# Changing a minibinder against a CheW-like domain

The site on this target, a CheW-like domain-containing protein from Cyanobacteriota, mixes oily side chains with polar groups and exposed backbone. Covering oily surface is generally favorable, but covering a polar group costs it its bonds to water. An 81-residue minibinder has to balance the two.

Target sequence: MDNSVLTLTTTRRGEIAPPNLGESYLKFEVGQGTQVGLPMRQVQEVMVLQPRYLTPIPNMMPGLLGLMHRRSKVLWVIDLAMLLDVGRLDYSPQQYDIVILRTGSIAVAAAVKRVDGIAWALPDTLQPVPSHVTKGLIPYSRACILQAQDVIFMLDGEAILQAPLLQHS

Starting binder: QDRSARAKLNHKMFKVVMEAQANGESDIEKVLKKFSALLAVEFPSSDDPDFDELPLALRRFRRRENDEDDDDDDFFDRFRR

In silico complex, binder last:
Amino acid sequence: MDNSVLTLTTTRRGEIAPPNLGESYLKFEVGQGTQVGLPMRQVQEVMVLQPRYLTPIPNMMPGLLGLMHRRSKVLWVIDLAMLLDVGRLDYSPQQYDIVILRTGSIAVAAAVKRVDGIAWALPDTLQPVPSHVTKGLIPYSRACILQAQDVIFMLDGEAILQAPLLQHS
Amino acid sequence: QDRSARAKLNHKMFKVVMEAQANGESDIEKVLKKFSALLAVEFPSSDDPDFDELPLALRRFRRRENDEDDDDDDFFDRFRR
Repeated sequence: MDNSVLTLTTTRRGEIAPPNLGESYLKFEVGQGTQVGLPMRQVQEVMVLQPRYLTPIPNMMPGLLGLMHRRSKVLWVIDLAMLLDVGRLDYSPQQYDIVILRTGSIAVAAAVKRVDGIAWALPDTLQPVPSHVTKGLIPYSRACILQAQDVIFMLDGEAILQAPLLQHS
Repeated sequence: QDRSARAKLNHKMFKVVMEAQANGESDIEKVLKKFSALLAVEFPSSDDPDFDELPLALRRFRRRENDEDDDDDDFFDRFRR
């Protein structure tokens, strides 16, 4: 049991004591305006992929965009917005923003709309996911963070990698 | 029904890669050989349009192995402005 809870620091920006920043996460957008986060411990890598290096495989399910090479390995590339039922990527993007998510020895490349950067969240800023959100988000969101005008859905990379659509289609 | 058969093929192809990762397999040719074996079982008719497209896609994928280091080092410069 790990009861180490980071203490919330209430100081303004630029005055935050470093040990109390909370857990780091990658903030990014999927679909049309859906803001999400993924704990950095589940992010293997963030990169840009030129379309010529994504190899579509015919007759795969729509959210399974194709294959890519990375560091002499083969990765599936998925349209994360489609998995979460919050939209889809454009047909012919100029480039793909890729979040390679990993748990243990398995990984997939998630193509997303835009990567915003790394942020930090203290545990007491996390709230339960509201029951009225898009049904596709519920199985893959462990919590949410409310910001001024936005909601950030904190995703669970383990849940994504075990998604029934990917495992039992 | 065709949708059920394609869903099973999709699942099998997805698992080929995931199982290779779980087993620490780094030989891409073994992965591609498993794809080819699945194609031979699941697309027996040469008149099926997907029959021709999958082998071509796999050949394109094989060629891309030599280019994997191309242009991916500039990503973080976008955050620095």

All structures and outcomes here are computed, so each verdict reflects a prediction and not an experiment. Every variant is built on and compared with the reference, the best design so far, which is initially the starting binder. Changes always refer to binder residues.

## H11R+F61H

Q: What happens when H11R in helix 1 is combined with F61H in helix 3?

A: The pair is predicted to be strongly deleterious. In the reference, binder H11 hydrogen-bonds to the backbone of target Q167, and binder F61 lies against target T55, L67, M68, H69 and V74. The variant cannot be placed reliably on the target, and this result alone cannot assign the blame.

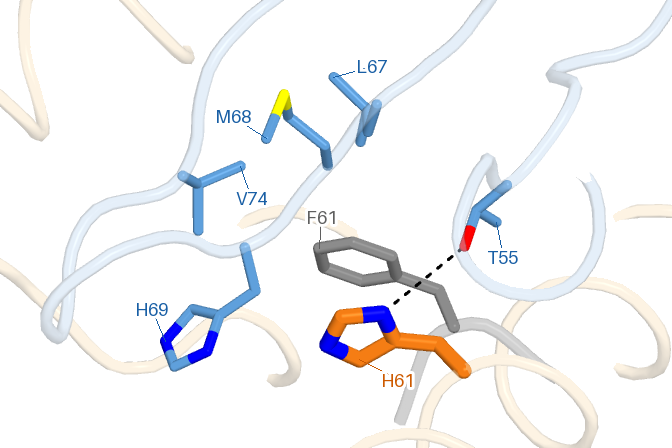
F61H near target T55, L67, M68, H69 and V74, with the old side chain gray, the new one orange and target residues blue. Only one of the repeated predictions is pictured each time, with dashes for its possible hydrogen bonds; only those that persist from model to model count as bonds in the text.

## D50V

Q: How does replacing aspartate with valine in helix 3 fare?

A: D50V is predicted to be beneficial. The aspartate touches and hydrogen-bonds to target N59; valine keeps the contact without the bond. Plausibly, an uncharged side chain is cheaper to shield from water beside this target loop. This variant becomes the reference.

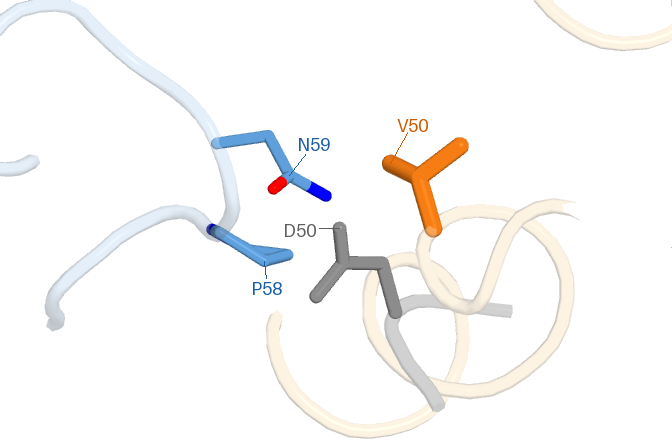
D50V with target P58 and N59.

## V17R

Q: What does arginine do in place of valine in helix 1?

A: The predicted effect of V17R is strongly deleterious. Binder V17 rests on target V74 and W76, whereas the variant has no dependable bound arrangement. A long, charged side chain probably fits poorly on this nonpolar patch.

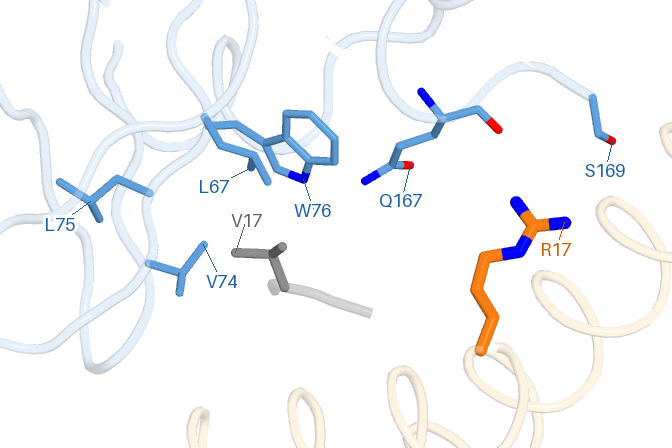
V17R, with the variant laid onto the earlier design's pose, near target L67, V74, L75 and W76.

## F61H

Q: What is the effect of F61H by itself?

A: On its own, F61H is predicted to be strongly deleterious. Histidine only grazes target T55, giving up phenylalanine's broad contact with target L67, M68, H69 and V74. The binder shifts, and its V50 and L54 lose their packing on target N59 and P58. A more polar ring seems unsuited to this spot, which could account for the earlier paired result.

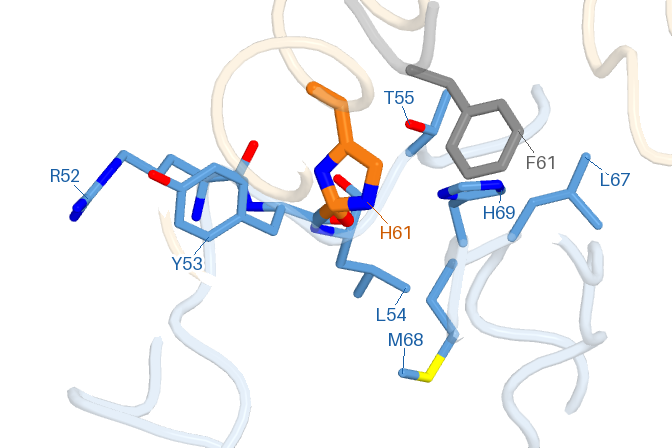
F61H, with the old binder laid onto the new pose, near target T55, L67, M68 and H69.

## R6H+A57I

Q: How do R6H in helix 1 and A57I in helix 3 perform together?

A: This combination is predicted to be deleterious. Binder R6 touches and hydrogen-bonds to target N59, while histidine makes no lasting contact. Isoleucine packs against target P58, which alanine only brushes, and neighboring binder contacts rearrange. Either the lost arginine or the added bulk could be responsible.

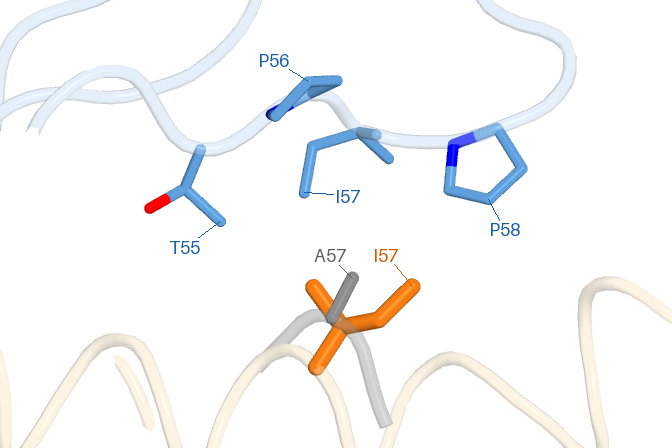
A57I with target T55, P56, I57 and P58.

## D71I+F76M

Q: What follows from D71I, in the loop after helix 3, together with F76M in helix 4?

A: The prediction for the pair is deleterious. Neither original residue holds a steady target contact. Isoleucine gains one with target Y53, and methionine gains none. Elsewhere, the binder loses hydrogen bonds to target H69 and the backbone of target R52. The contacts do not reveal which change matters.

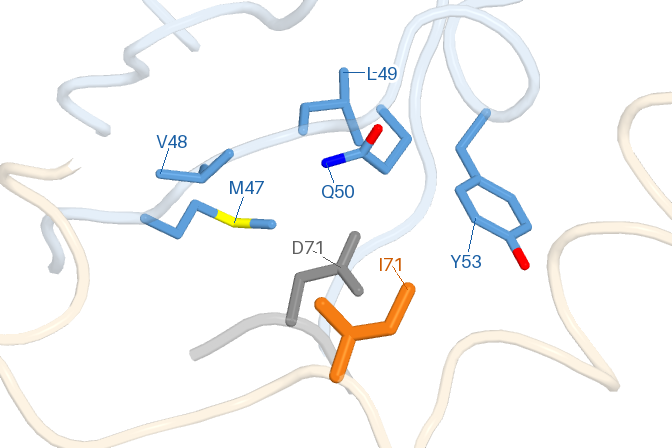
D71I with target M47, V48, L49, Q50 and Y53.

## E65V

Q: What does exchanging glutamate for valine late in helix 3 do?

A: E65V is predicted to be beneficial. Valine still lies against target H69, although the backbones of binder residues 61 and 65 no longer hydrogen-bond to it. Binder V31 gains contact with target V74, while binder F35 loses target W76. A compact, uncharged neighbor may suit the histidine ring better than a carboxylate. The reference now carries D50V+E65V.

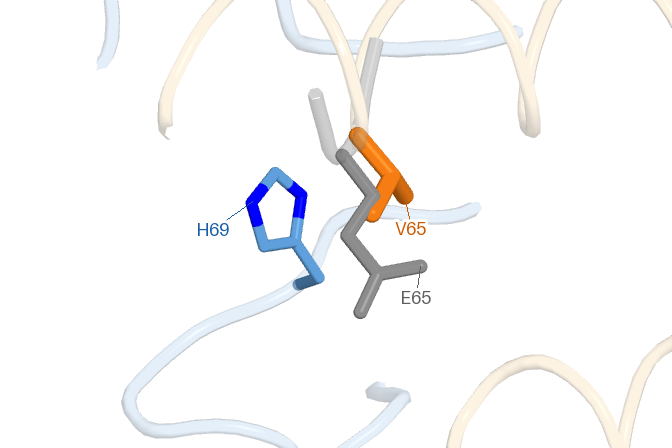
E65V with target H69.

## H11R

Q: What is the effect of H11R by itself?

A: Alone, it is predicted to be neutral. In this reference, binder H11 only skims target L166, and arginine similarly skims target S169. The position appears peripheral enough to accept a charge, which again points to F61H in the earlier pair. The reference stands.

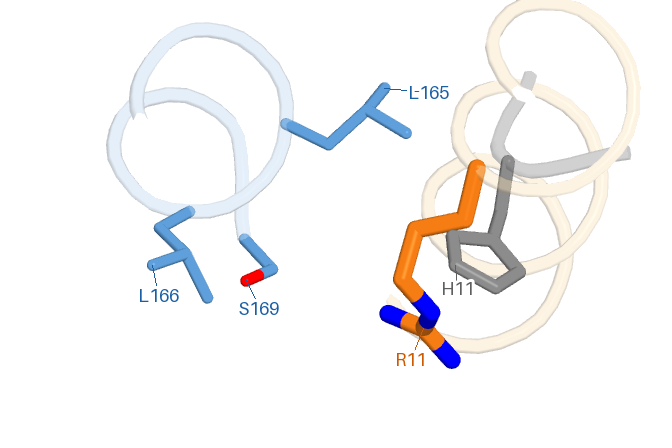
H11R with target L165, L166 and S169.

## I28S

Q: How does serine compare with isoleucine in helix 2?

A: A neutral outcome is predicted for I28S. Isoleucine packs against target H69, S72 and V74; serine instead hydrogen-bonds to the backbone of target S72. Binder S26 gains a backbone bond with target V74 as binder Q21 loses its bond there. The new polar contacts may offset the lost packing. The change is not kept.

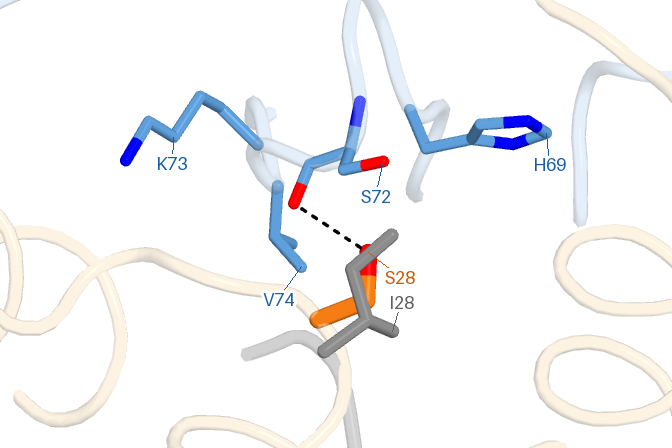
I28S with target H69, S72, K73 and V74.

## N10A+R64L

Q: What happens with N10A in helix 1 plus R64L in helix 3?

A: Together they are predicted to be neutral. Alanine retains asparagine's contact with target M60 but not its bond to the backbone of target N59. Leucine stays on target Y53, dropping arginine's bonds to target T55 and the backbone of target R52. Binder R6 now bonds to that N59 backbone, perhaps compensating. Neither change is carried forward.

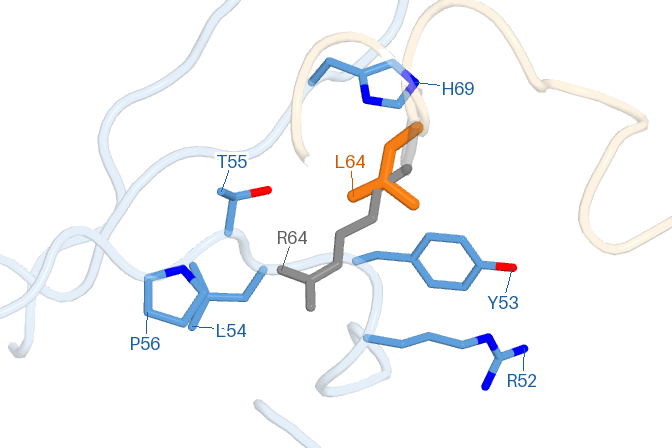
R64L with target R52, Y53, T55 and H69.

## D69E

Q: What does lengthening an acidic side chain in helix 3 do?

A: D69E is predicted to be neutral. Aspartate hardly reaches target H69, and glutamate has no persistent contact. With the charge preserved and little contact at stake, there is probably little to alter. The reference keeps aspartate.

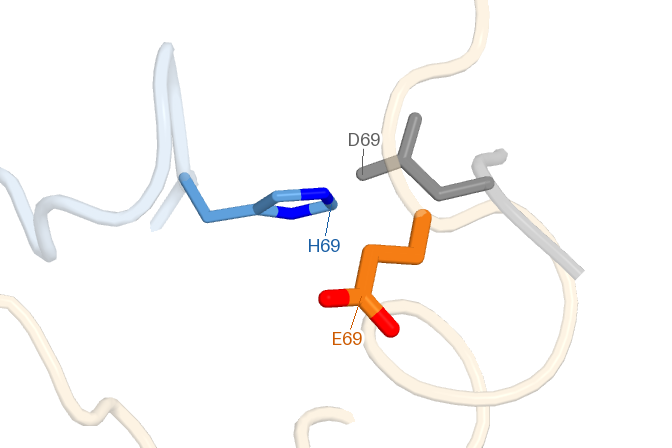
D69E with target H69.

## F61Y

Q: How does tyrosine fare in place of phenylalanine in helix 3?

A: F61Y is predicted to be strongly deleterious. Tyrosine keeps target T55 but loses target L67, M68, H69 and V74. The binder moves, and its M18 and Q21 lose their packing on target I106 and A107. Tyrosine adds only a hydroxyl, so, taken with histidine, it suggests a close-fitting site that disfavors polar groups on the ring.

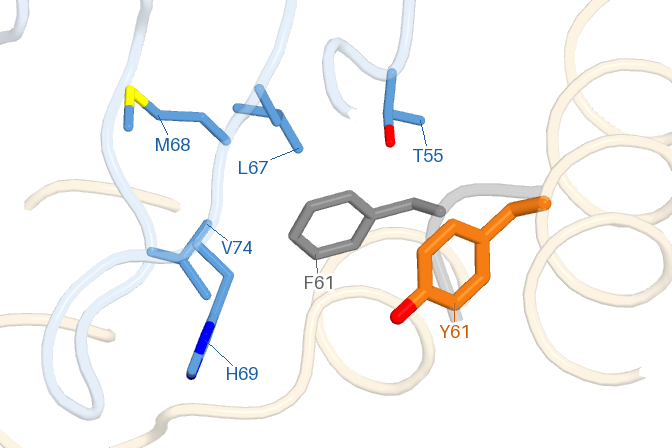
F61Y with target T55, L67, M68, H69 and V74.

## E25D+E53Q

Q: What results from E25D, in the loop after helix 1, plus E53Q in helix 3?

A: The predicted result is neutral. Aspartate loses glutamate's faint contact with target S72 and K73, while glutamine rests on target P58 as its predecessor does. Binder D27 gains a salt bridge to target K73 with no net benefit, perhaps because exposed charge pairs compete with water. The reference is unchanged.

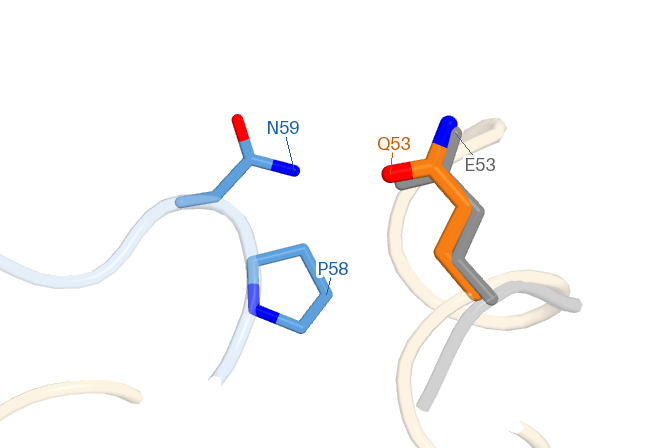
E53Q with target P58 and N59.

## Q21S

Q: What does shortening glutamine to serine in helix 1 do?

A: Q21S is predicted to be neutral. Glutamine packs on target I106 and A107 and bonds to the backbone of target V74 and A107. Serine gives up the packing, keeps the A107 bond and adds one to the backbone of target S105. Either polar side chain can apparently satisfy this stretch of backbone. Glutamine stays.

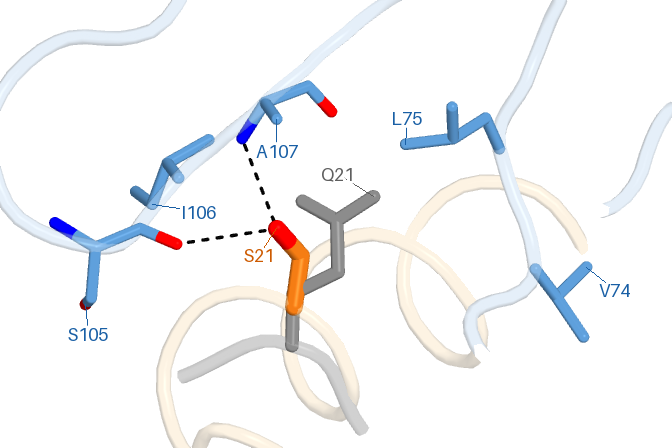
Q21S with target V74, S105, I106 and A107.

## E53A+P55K

Q: How do E53A and P55K, both in helix 3, perform together?

A: The two together are predicted to be beneficial. Alanine preserves glutamate's contact with target P58, and neither proline nor lysine at binder position 55 steadily touches the target. Binder F35 regains target W76. Alanine favors helices and proline disrupts them, so a steadier helix is a plausible cause, though neither change is tested alone. Both enter the reference.

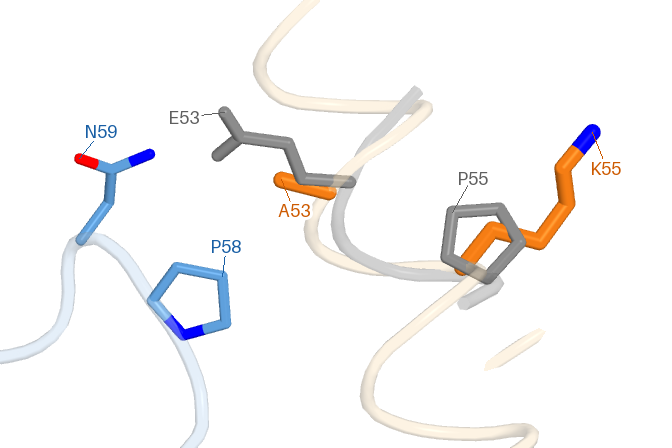
E53A+P55K with target P58 and N59.

## I28S+D77P

Q: What happens when I28S is paired with D77P in helix 4?

A: This variant is predicted to be neutral. Serine again trades isoleucine's packing on target H69, S72 and V74 for bonds to the S72 backbone. Binder S26 gains a backbone bond with target V74, while binder G24 and E25 lose theirs to target K73, perhaps an even exchange. Binder position 77 has no steady contact with either side chain. Neither change is adopted.

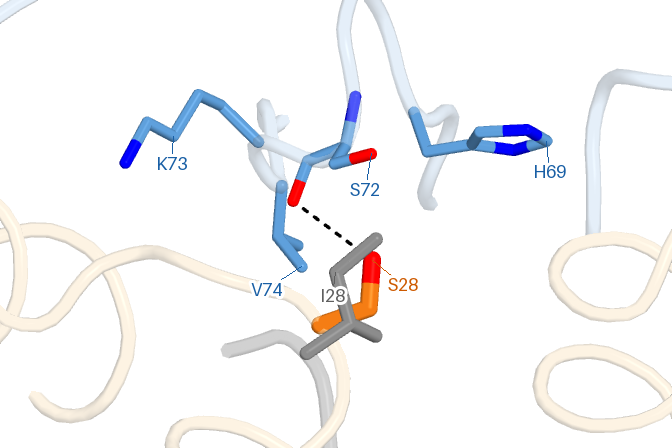
I28S with target H69, S72, K73 and V74.

## V17P

Q: What does proline do in place of valine in helix 1?

A: Neutral is the prediction for V17P. Proline covers target V74 and W76 just as valine does. Set beside arginine, this suggests that the position needs a compact, nonpolar side chain, although proline could strain a real helix. The reference retains valine.

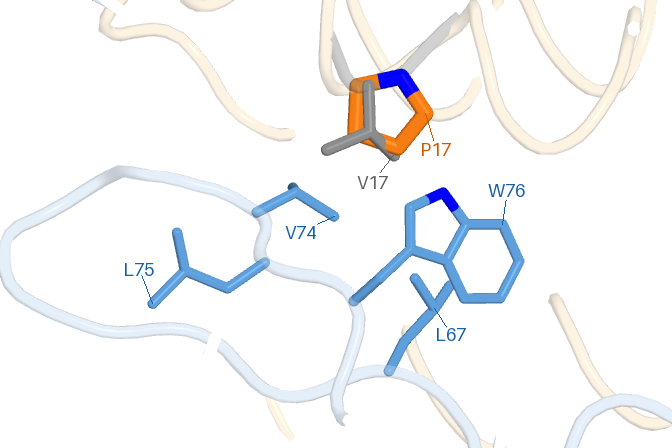
V17P with target L67, V74, L75 and W76.

## The resulting design

The best design carries D50V+E53A+P55K+E65V, all in helix 3. It is predicted to be far better than the start, and its interface is modelled with confidence.

Its sequence: QDRSARAKLNHKMFKVVMEAQANGESDIEKVLKKFSALLAVEFPSSDDPVFDALKLALRRFRRRVNDEDDDDDDFFDRFRR

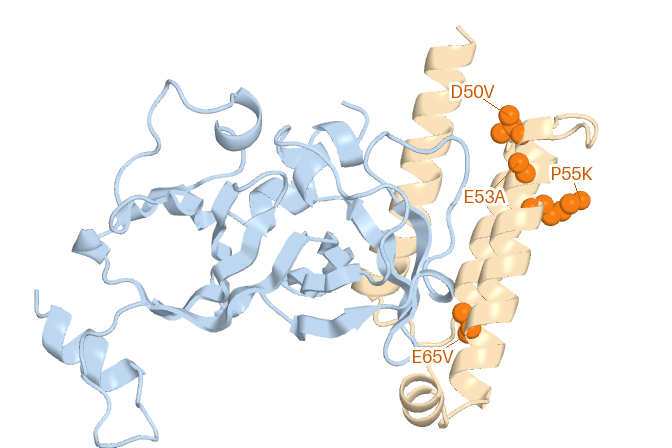
The whole final complex, with the target pale blue, the binder pale orange and side chains that differ from the start as orange spheres.

## What this target wants

The predictions favor a nonpolar center over the target strands bearing L67, V74 and W76. Binder position 61 needs phenylalanine among the residues tried, and position 17 needs something compact and nonpolar. Binder F14, M18, V31 and F35 extend this packing in the model, although none is tested by a change.

Around that center, the predictions favor valine over an acidic residue at binder position 50, beside target N59, and at position 65, beside target H69. Alanine at binder position 53 and lysine at 55 are favored as a pair. Binder position 21 accepts glutamine or serine, both bonding to target backbone, and position 28 accepts either isoleucine's packing or serine's hydrogen bonds. Binder positions 11 and 69 tolerate the changes tried.

The changes to avoid, on these predictions, are chiefly a polar ring at binder position 61 and arginine at 17, followed by the pairs R6H+A57I and D71I+F76M. An extra hydrogen bond or salt bridge at the rim does not by itself promise stronger predicted binding.